Engineer: A methionine sits beside a phenylalanine on a loop of our target, a NUDIX domain-containing protein from Streptomyces.

The target reads: MATPTWESPDIDRYVAAAAVLRDQKVLVVRRNSDDFMGGVWELPSGKVDTGESIQQALERELKEETGLGLRATGSIVGTFDYESRSGRRTRQVTFAVAADGTDVTLTEHDAAEWINVEQAATWPVTEETRHVILKALAEDG

The starting binder reads: MRKLTEEEKKIAYVEAKKLLEEYLAMVGSKPSPEKREKILNDFFEMYVFKEEKGKKPTLNNQYYWWD

Predicted complex (target, then binder):
Amino acid sequence: MATPTWESPDIDRYVAAAAVLRDQKVLVVRRNSDDFMGGVWELPSGKVDTGESIQQALERELKEETGLGLRATGSIVGTFDYESRSGRRTRQVTFAVAADGTDVTLTEHDAAEWINVEQAATWPVTEETRHVILKALAEDG
Amino acid sequence: MRKLTEEEKKIAYVEAKKLLEEYLAMVGSKPSPEKREKILNDFFEMYVFKEEKGKKPTLNNQYYWWD
């Protein structure tokens, strides 16, 4: 049995991130001002729990953080690796997704915005996040 | 927090200040002196942790602090 292309034995945990595409825009959410890196924007995302598939994590995190339902999962638009504060080698896997629902209801973020490619070029995101956003928008297009 | 050598401490603070300024410019923030110091200490702690791994942190290395 082949392992998925996004897995690697030297990764300790995975984060599933949703590039929610709608009308040539992607949904981004702003980190709470009281959190580390508050005010920086990111994709809805969260850790894949033990016993949970990456698809299950994607659906759960999207619903928890934005209230949107996962309608369809497209391609992986990119990955990037980092080490968490606890020292875990972590891989964020970003999927292009289509969502159900119209209204975004936030639980852990203090703002949400649908941004197009021109806005994404200068949006206050980290460069690794910008890369996957731009790739998702380009592949949508 | 692990104990740093004096040289490591100096380096970590210089790098943490660079990260702080880069972050503040990105988000357009002018925090109070107290909040600024807290953010600086968060970046310092991140840099110290990365020193144990032989890597220099940047804002391009997304490090999410809570687990």

Analyst: Those are the target's Met37 and Phe36, which offer an oily surface to the binder's helices. Every structure and binding outcome here is a computer prediction, with nothing measured. Each candidate makes substitutions in the parent, the best binder so far.

Engineer: Is predicted binding better or worse with isoleucine in place of both Val27 and Lys35, and phenylalanine in place of Met46?

Analyst: Far worse. The parent's loop residue Val27 rests on target Gly39 and Val40, Lys35 hydrogen-bonds to target Ser33's backbone, and Met46 meets target Phe36. Crowding or the lost bond could matter, but the candidate has no reliable placement.

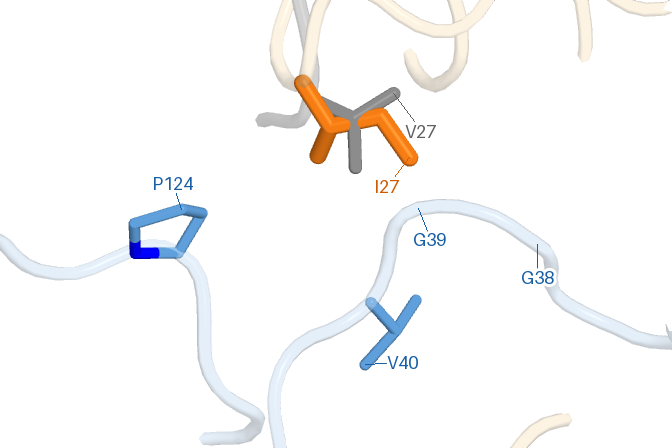
Isoleucine (orange) in place of Val27 (gray), near target Gly39 and Val40 (blue). Only one of the repeated predictions is pictured each time, with dashes for its possible hydrogen bonds; a bond that most other predictions lack is treated as absent in the text.

Engineer: Does it attach better with isoleucine in place of Leu59 and aspartate in place of Gln62?

Analyst: No, about as before in the model. In the third helix, Ile59 settles against target Met37, which leucine only grazed, while position 62 stays unengaged. The parent stands.

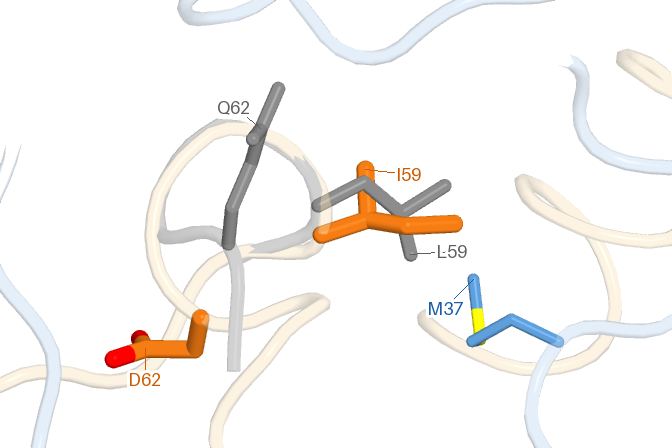
Isoleucine 59 and aspartate 62, with target Met37.

Engineer: Could tryptophan in place of Tyr23, lysine in place of Phe49 and glutamate in place of Asn61 cost some grip?

Analyst: Yes, the predicted grip loosens. Phe49 and Asn61 contact little, but first-helix Tyr23 lies against target Met37, Gly38 and Val40, hydrogen-bonding to Gly38's backbone. Tryptophan lacks that hydroxyl, a possible cause, though the new pose is uncertain.

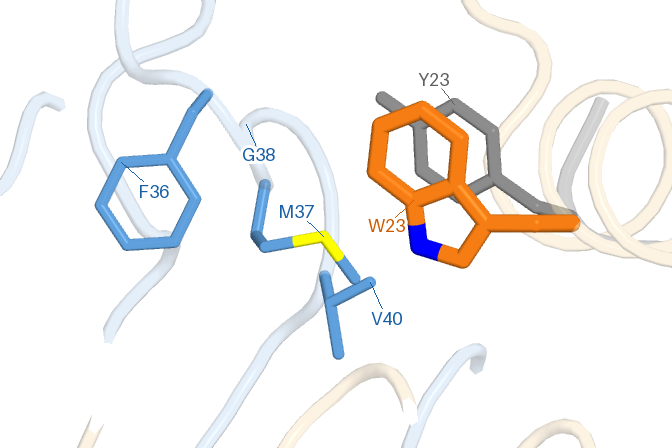
Tryptophan in place of Tyr23, near target Met37, Gly38 and Val40.

Engineer: Serine in place of Val27, lysine in place of Gln62: keep or toss?

Analyst: Either; predicted binding is essentially unaffected, so the parent stays. Serine only brushes valine's old patch, and Lys62 finds no partner. A new salt bridge from binder Lys35 to target Asp34 may help compensate.

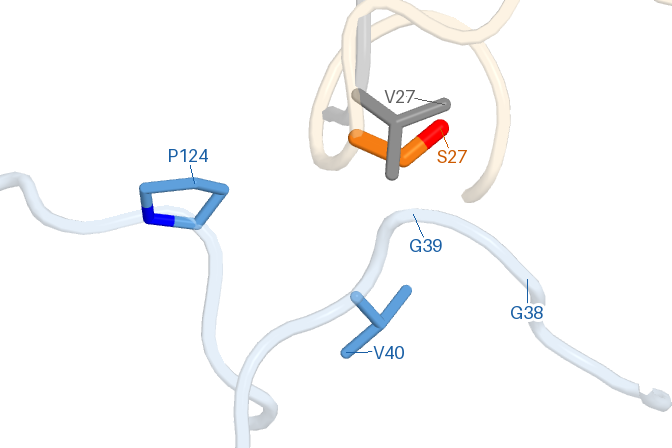
Serine in place of Val27, near target Gly39 and Val40.

Engineer: Is binding impaired by alanine in place of Leu59 and leucine in place of Tyr63?

Analyst: No, it's predicted to be preserved. Both original side chains only skim the target. Leu63 reaches target Met37, but binder Asp67 loses its salt bridge to target Arg13. The parent remains.

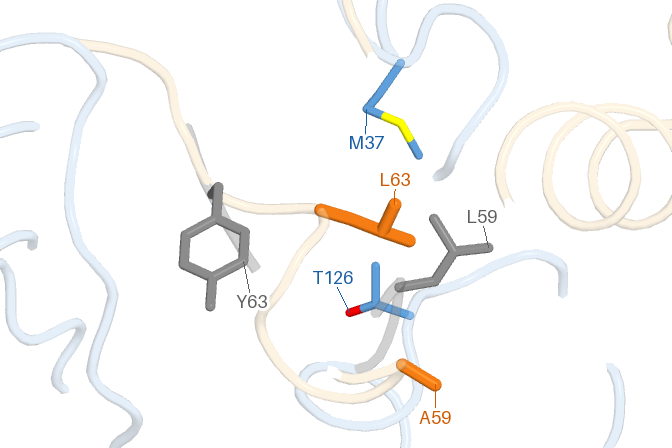
Alanine 59 and leucine 63, with target Met37 and Thr126.

Engineer: Does affinity improve with leucine in place of both Phe43 and Glu51, and glutamate in place of Lys50?

Analyst: No, poorer predicted affinity, with no dependable pose. In the second helix, Phe43 covers target Phe36 and Met37, Lys50 bonds to target Glu83's backbone, and Glu51 has no partner. A negative charge near Glu83 might be repelled.

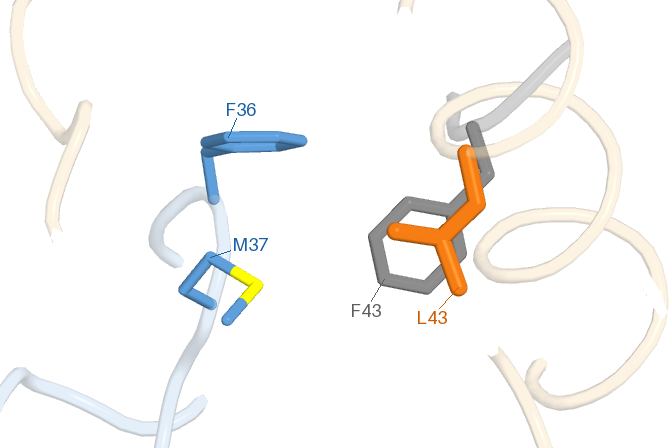
Leucine in place of Phe43, near target Phe36 and Met37.

Engineer: Better or worse with arginine in place of Met26 and lysine in place of Gln62?

Analyst: Far worse, the model predicts, and it cannot place the binder reliably. Lys62 was tolerated earlier, so suspicion falls on Arg26, which puts a charge where methionine met the target's nonpolar Pro124.

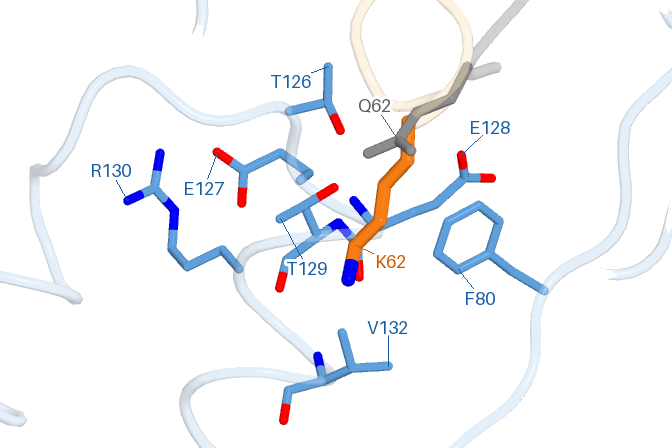
Lysine in place of Gln62, overlaid on the earlier pose near target Thr126, Glu127 and Glu128.

Engineer: Does it attach better with lysine in place of the binder's Glu37 and glutamate in place of Trp65?

Analyst: No, predicted attachment is about the same, and the parent stays. Position 37 remains out of contact. In the tail, Trp65 leans on target Arg85, which glutamate merely grazes, so that large ring seems dispensable.

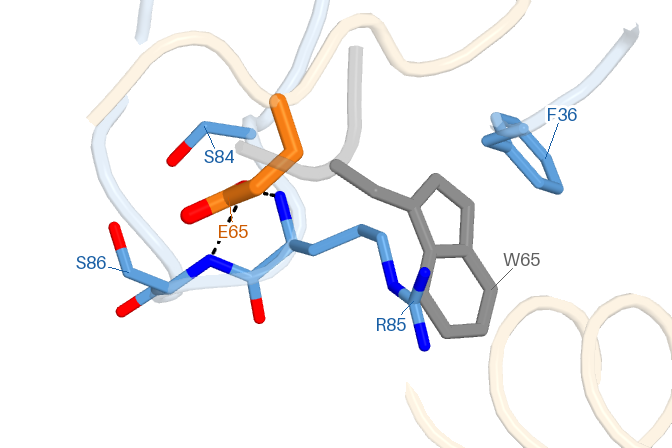
Glutamate in place of Trp65, near target Ser84, Arg85 and Ser86.

Engineer: Could tyrosine in place of Val27, aspartate in place of Tyr64 and lysine in place of Asp67 cost grip?

Analyst: Yes, the predicted grip loosens sharply, leaving no trustworthy pose. The candidate enlarges position 27, removes a ring from target Tyr82, and reverses the charge paired with target Arg13. Any of these could hurt.

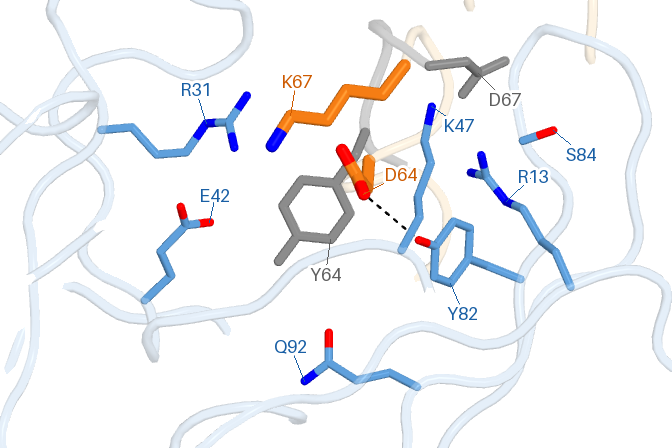
Aspartate 64 and lysine 67, near target Arg13, Lys47 and Tyr82.

Engineer: Isoleucine in place of Tyr23, threonine in place of Lys53, phenylalanine in place of Tyr63: keep or toss?

Analyst: Toss; predicted binding worsens greatly, and the pose is unresolved. Lys53 lay against target Glu83, and Tyr63 hardly engaged. Isoleucine cannot make Tyr23's bond to target Gly38, a plausible but unisolated cause.

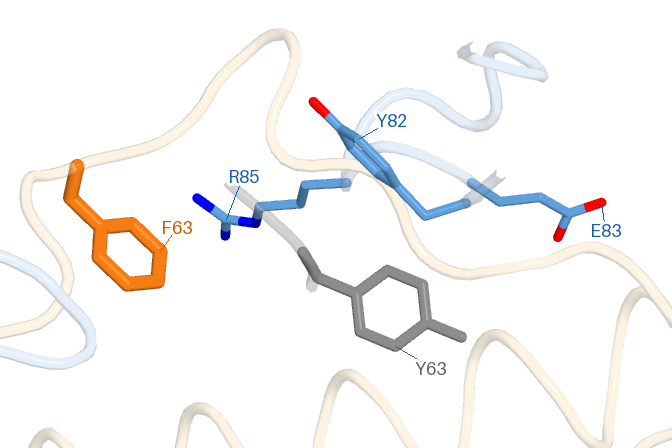
Phenylalanine in place of Tyr63, overlaid on the earlier pose with target Tyr82, Glu83 and Arg85.

Engineer: Is binding impaired by arginine in place of Val27 and histidine in place of Lys50?

Analyst: Yes, impaired in the prediction, with placement uncertain. Arginine may be too bulky beside target Gly39 and Val40, and histidine may fall short of target Glu83's backbone.

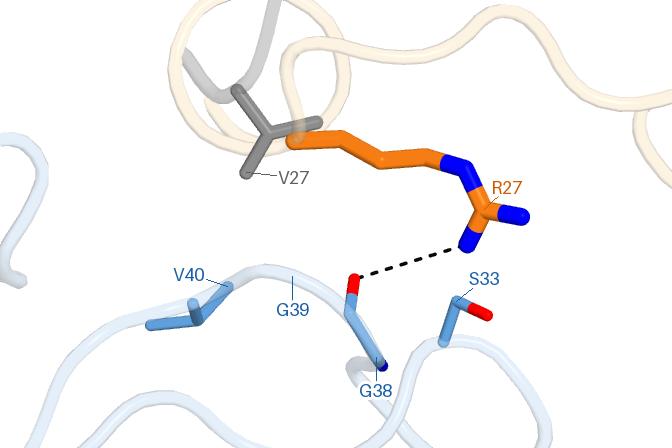
Arginine in place of Val27, near target Gly39 and Val40.

Engineer: Does affinity improve with tryptophan in place of Tyr23, aspartate in place of Glu45 and leucine in place of Tyr64?

Analyst: No, far poorer predicted affinity, without a credible pose. Tyr23's hydroxyl goes again, Tyr64's ring leaves target Tyr82, and the shorter aspartate may miss Glu45's salt bridge to target Arg85.

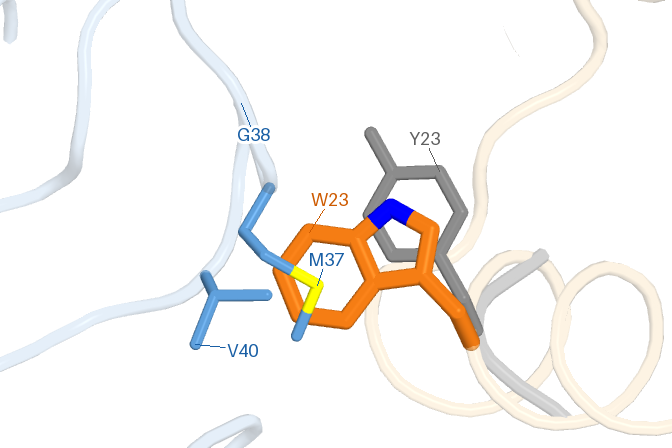
Tryptophan in place of Tyr23, overlaid on the earlier pose near target Met37, Gly38 and Val40.

Engineer: Better or worse with tyrosine in place of Trp65 and glutamate in place of Trp66?

Analyst: Better, as predicted here, and this becomes the parent. Trp66 simply lay against target Arg31; glutamate forms a salt bridge with it. Tyr65 keeps target Arg85 and adds Phe36, while binder Tyr64 leaves target Tyr82 for a backbone bond with Arg85. Charge pairing probably helps, though the substitutions share the credit.

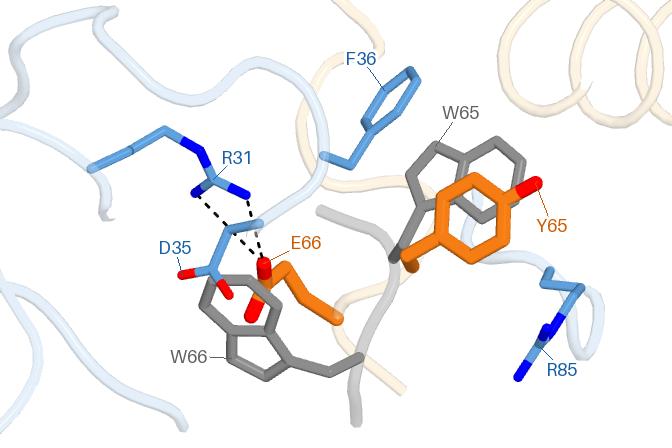
Tyrosine 65 and glutamate 66, with target Arg31, Phe36 and Arg85.

Engineer: Does it attach better with leucine in place of Phe43, glutamate in place of Gln62 and glutamine in place of Tyr64?

Analyst: No, it's predicted to attach less well. Positions 43 and 62 both lose target Met37. Gln64 meets target Tyr82 but gives up the backbone bond with Arg85. These losses may add up.

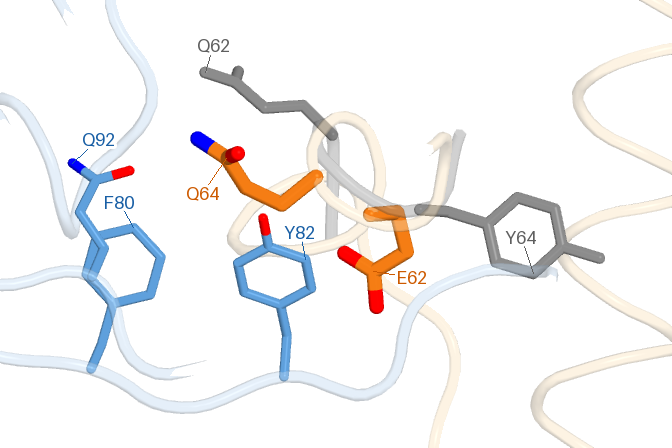
Glutamate 62 and glutamine 64, with target Phe80 and Tyr82.

Engineer: Could phenylalanine in place of both Met26 and Met46, and tyrosine in place of Gln62, cost grip?

Analyst: No, the predicted grip tightens, giving a new parent with a shifted pose. Phe26 keeps methionine's contacts with target Val40, Pro124 and Val125. Tyr62 spans target Phe36 and Met37, where glutamine reached only Met37, while binder positions 43 and 46 leave the interface. Rings plausibly suit these oily patches, but no substitution is isolated.

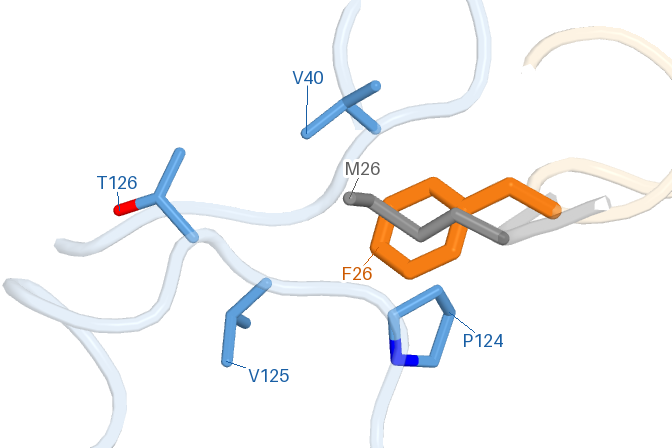
Phenylalanine in place of Met26, near target Val40, Pro124 and Val125.

Engineer: Phenylalanine in place of both Leu59 and Tyr63: keep or toss?

Analyst: Toss; predicted binding worsens. Tyr63 now hydrogen-bonds to target Glu42; phenylalanine stays well packed but cannot make that bond. Phe59 also only skims target Met37, which leucine now covers. Either loss could explain it.

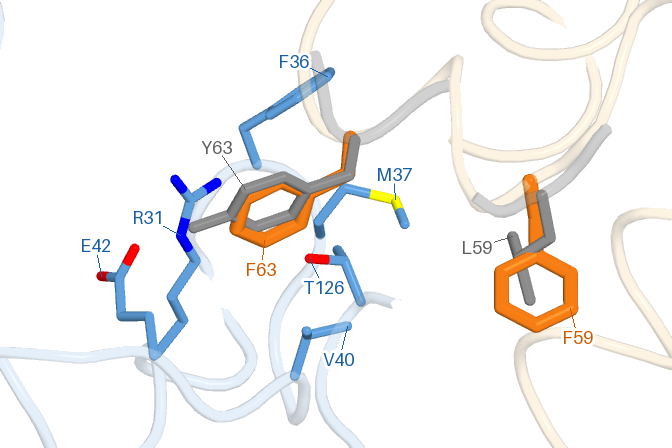
Phenylalanines 59 and 63, with target Met37, Glu42 and Thr126.

Engineer: Is binding impaired by isoleucine in place of Phe26 and threonine in place of Asp67?

Analyst: Yes, the model finds it impaired. Isoleucine keeps target Pro124 but loses Val40 and Val125. Thr67 trades aspartate's hydrogen bonds along target Ser84, Arg85 and Ser86 for a backbone bond to Arg13. Both anchors appear weakened.

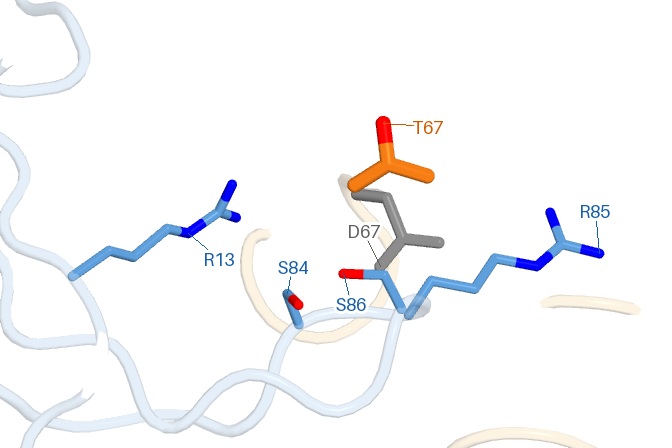
Threonine in place of Asp67, near target Arg13, Ser84 and Ser86.

Engineer: Does affinity improve with threonine in place of Gly28 and leucine in place of Phe43?

Analyst: Yes, better predicted affinity, so both carry forward, though their own contacts explain little. Loop residue Thr28 only brushes target Arg30, and position 43 stays out of contact, perhaps why leucine is acceptable now. Elsewhere, binder Asp42 gains a salt bridge to target Arg85, while Lys35 trades its bridge to target Asp34 for a backbone contact.

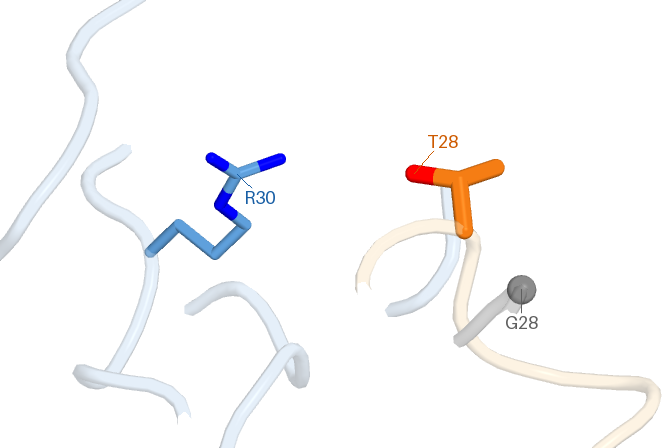
Threonine in place of Gly28, near target Arg30.

Engineer: Which design is best overall?

Analyst: That last candidate, predicted to bind far better than the start, with a confidently modelled interface.

Its sequence is: MRKLTEEEKKIAYVEAKKLLEEYLAFVTSKPSPEKREKILNDLFEFYVFKEEKGKKPTLNNYYYYED

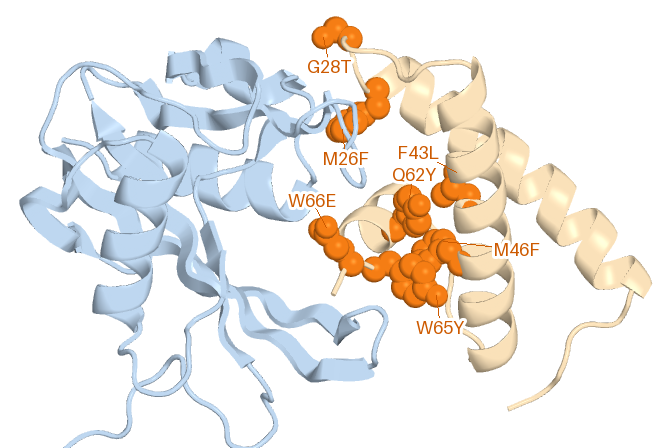
The final complex, target pale blue and binder pale orange, with changed side chains as orange spheres.

Engineer: What does this target want?

Analyst: The predictions favor rings over its oily patches: binder Phe26 on target Val40, Pro124 and Val125, and binder Tyr62 on Phe36 and Met37, with Leu59 alongside. They favor tyrosines that both pack and hydrogen-bond: binder Tyr23 bonding to target Gly38, Tyr63 to Glu42, and Tyr64 to Thr126 and Glu128. Acids suit the basic and polar surroundings: binder Glu66 at target Arg31, Asp42 at Arg85, and Asp67 at Ser84 and Ser86. Binder Tyr65 also holds target Arg85.

Since the substitutions come in groups, the cautions are inferences: avoid a positive charge at binder position 26, anything larger than valine at 27, and replacing Tyr23, Tyr64 or Asp67.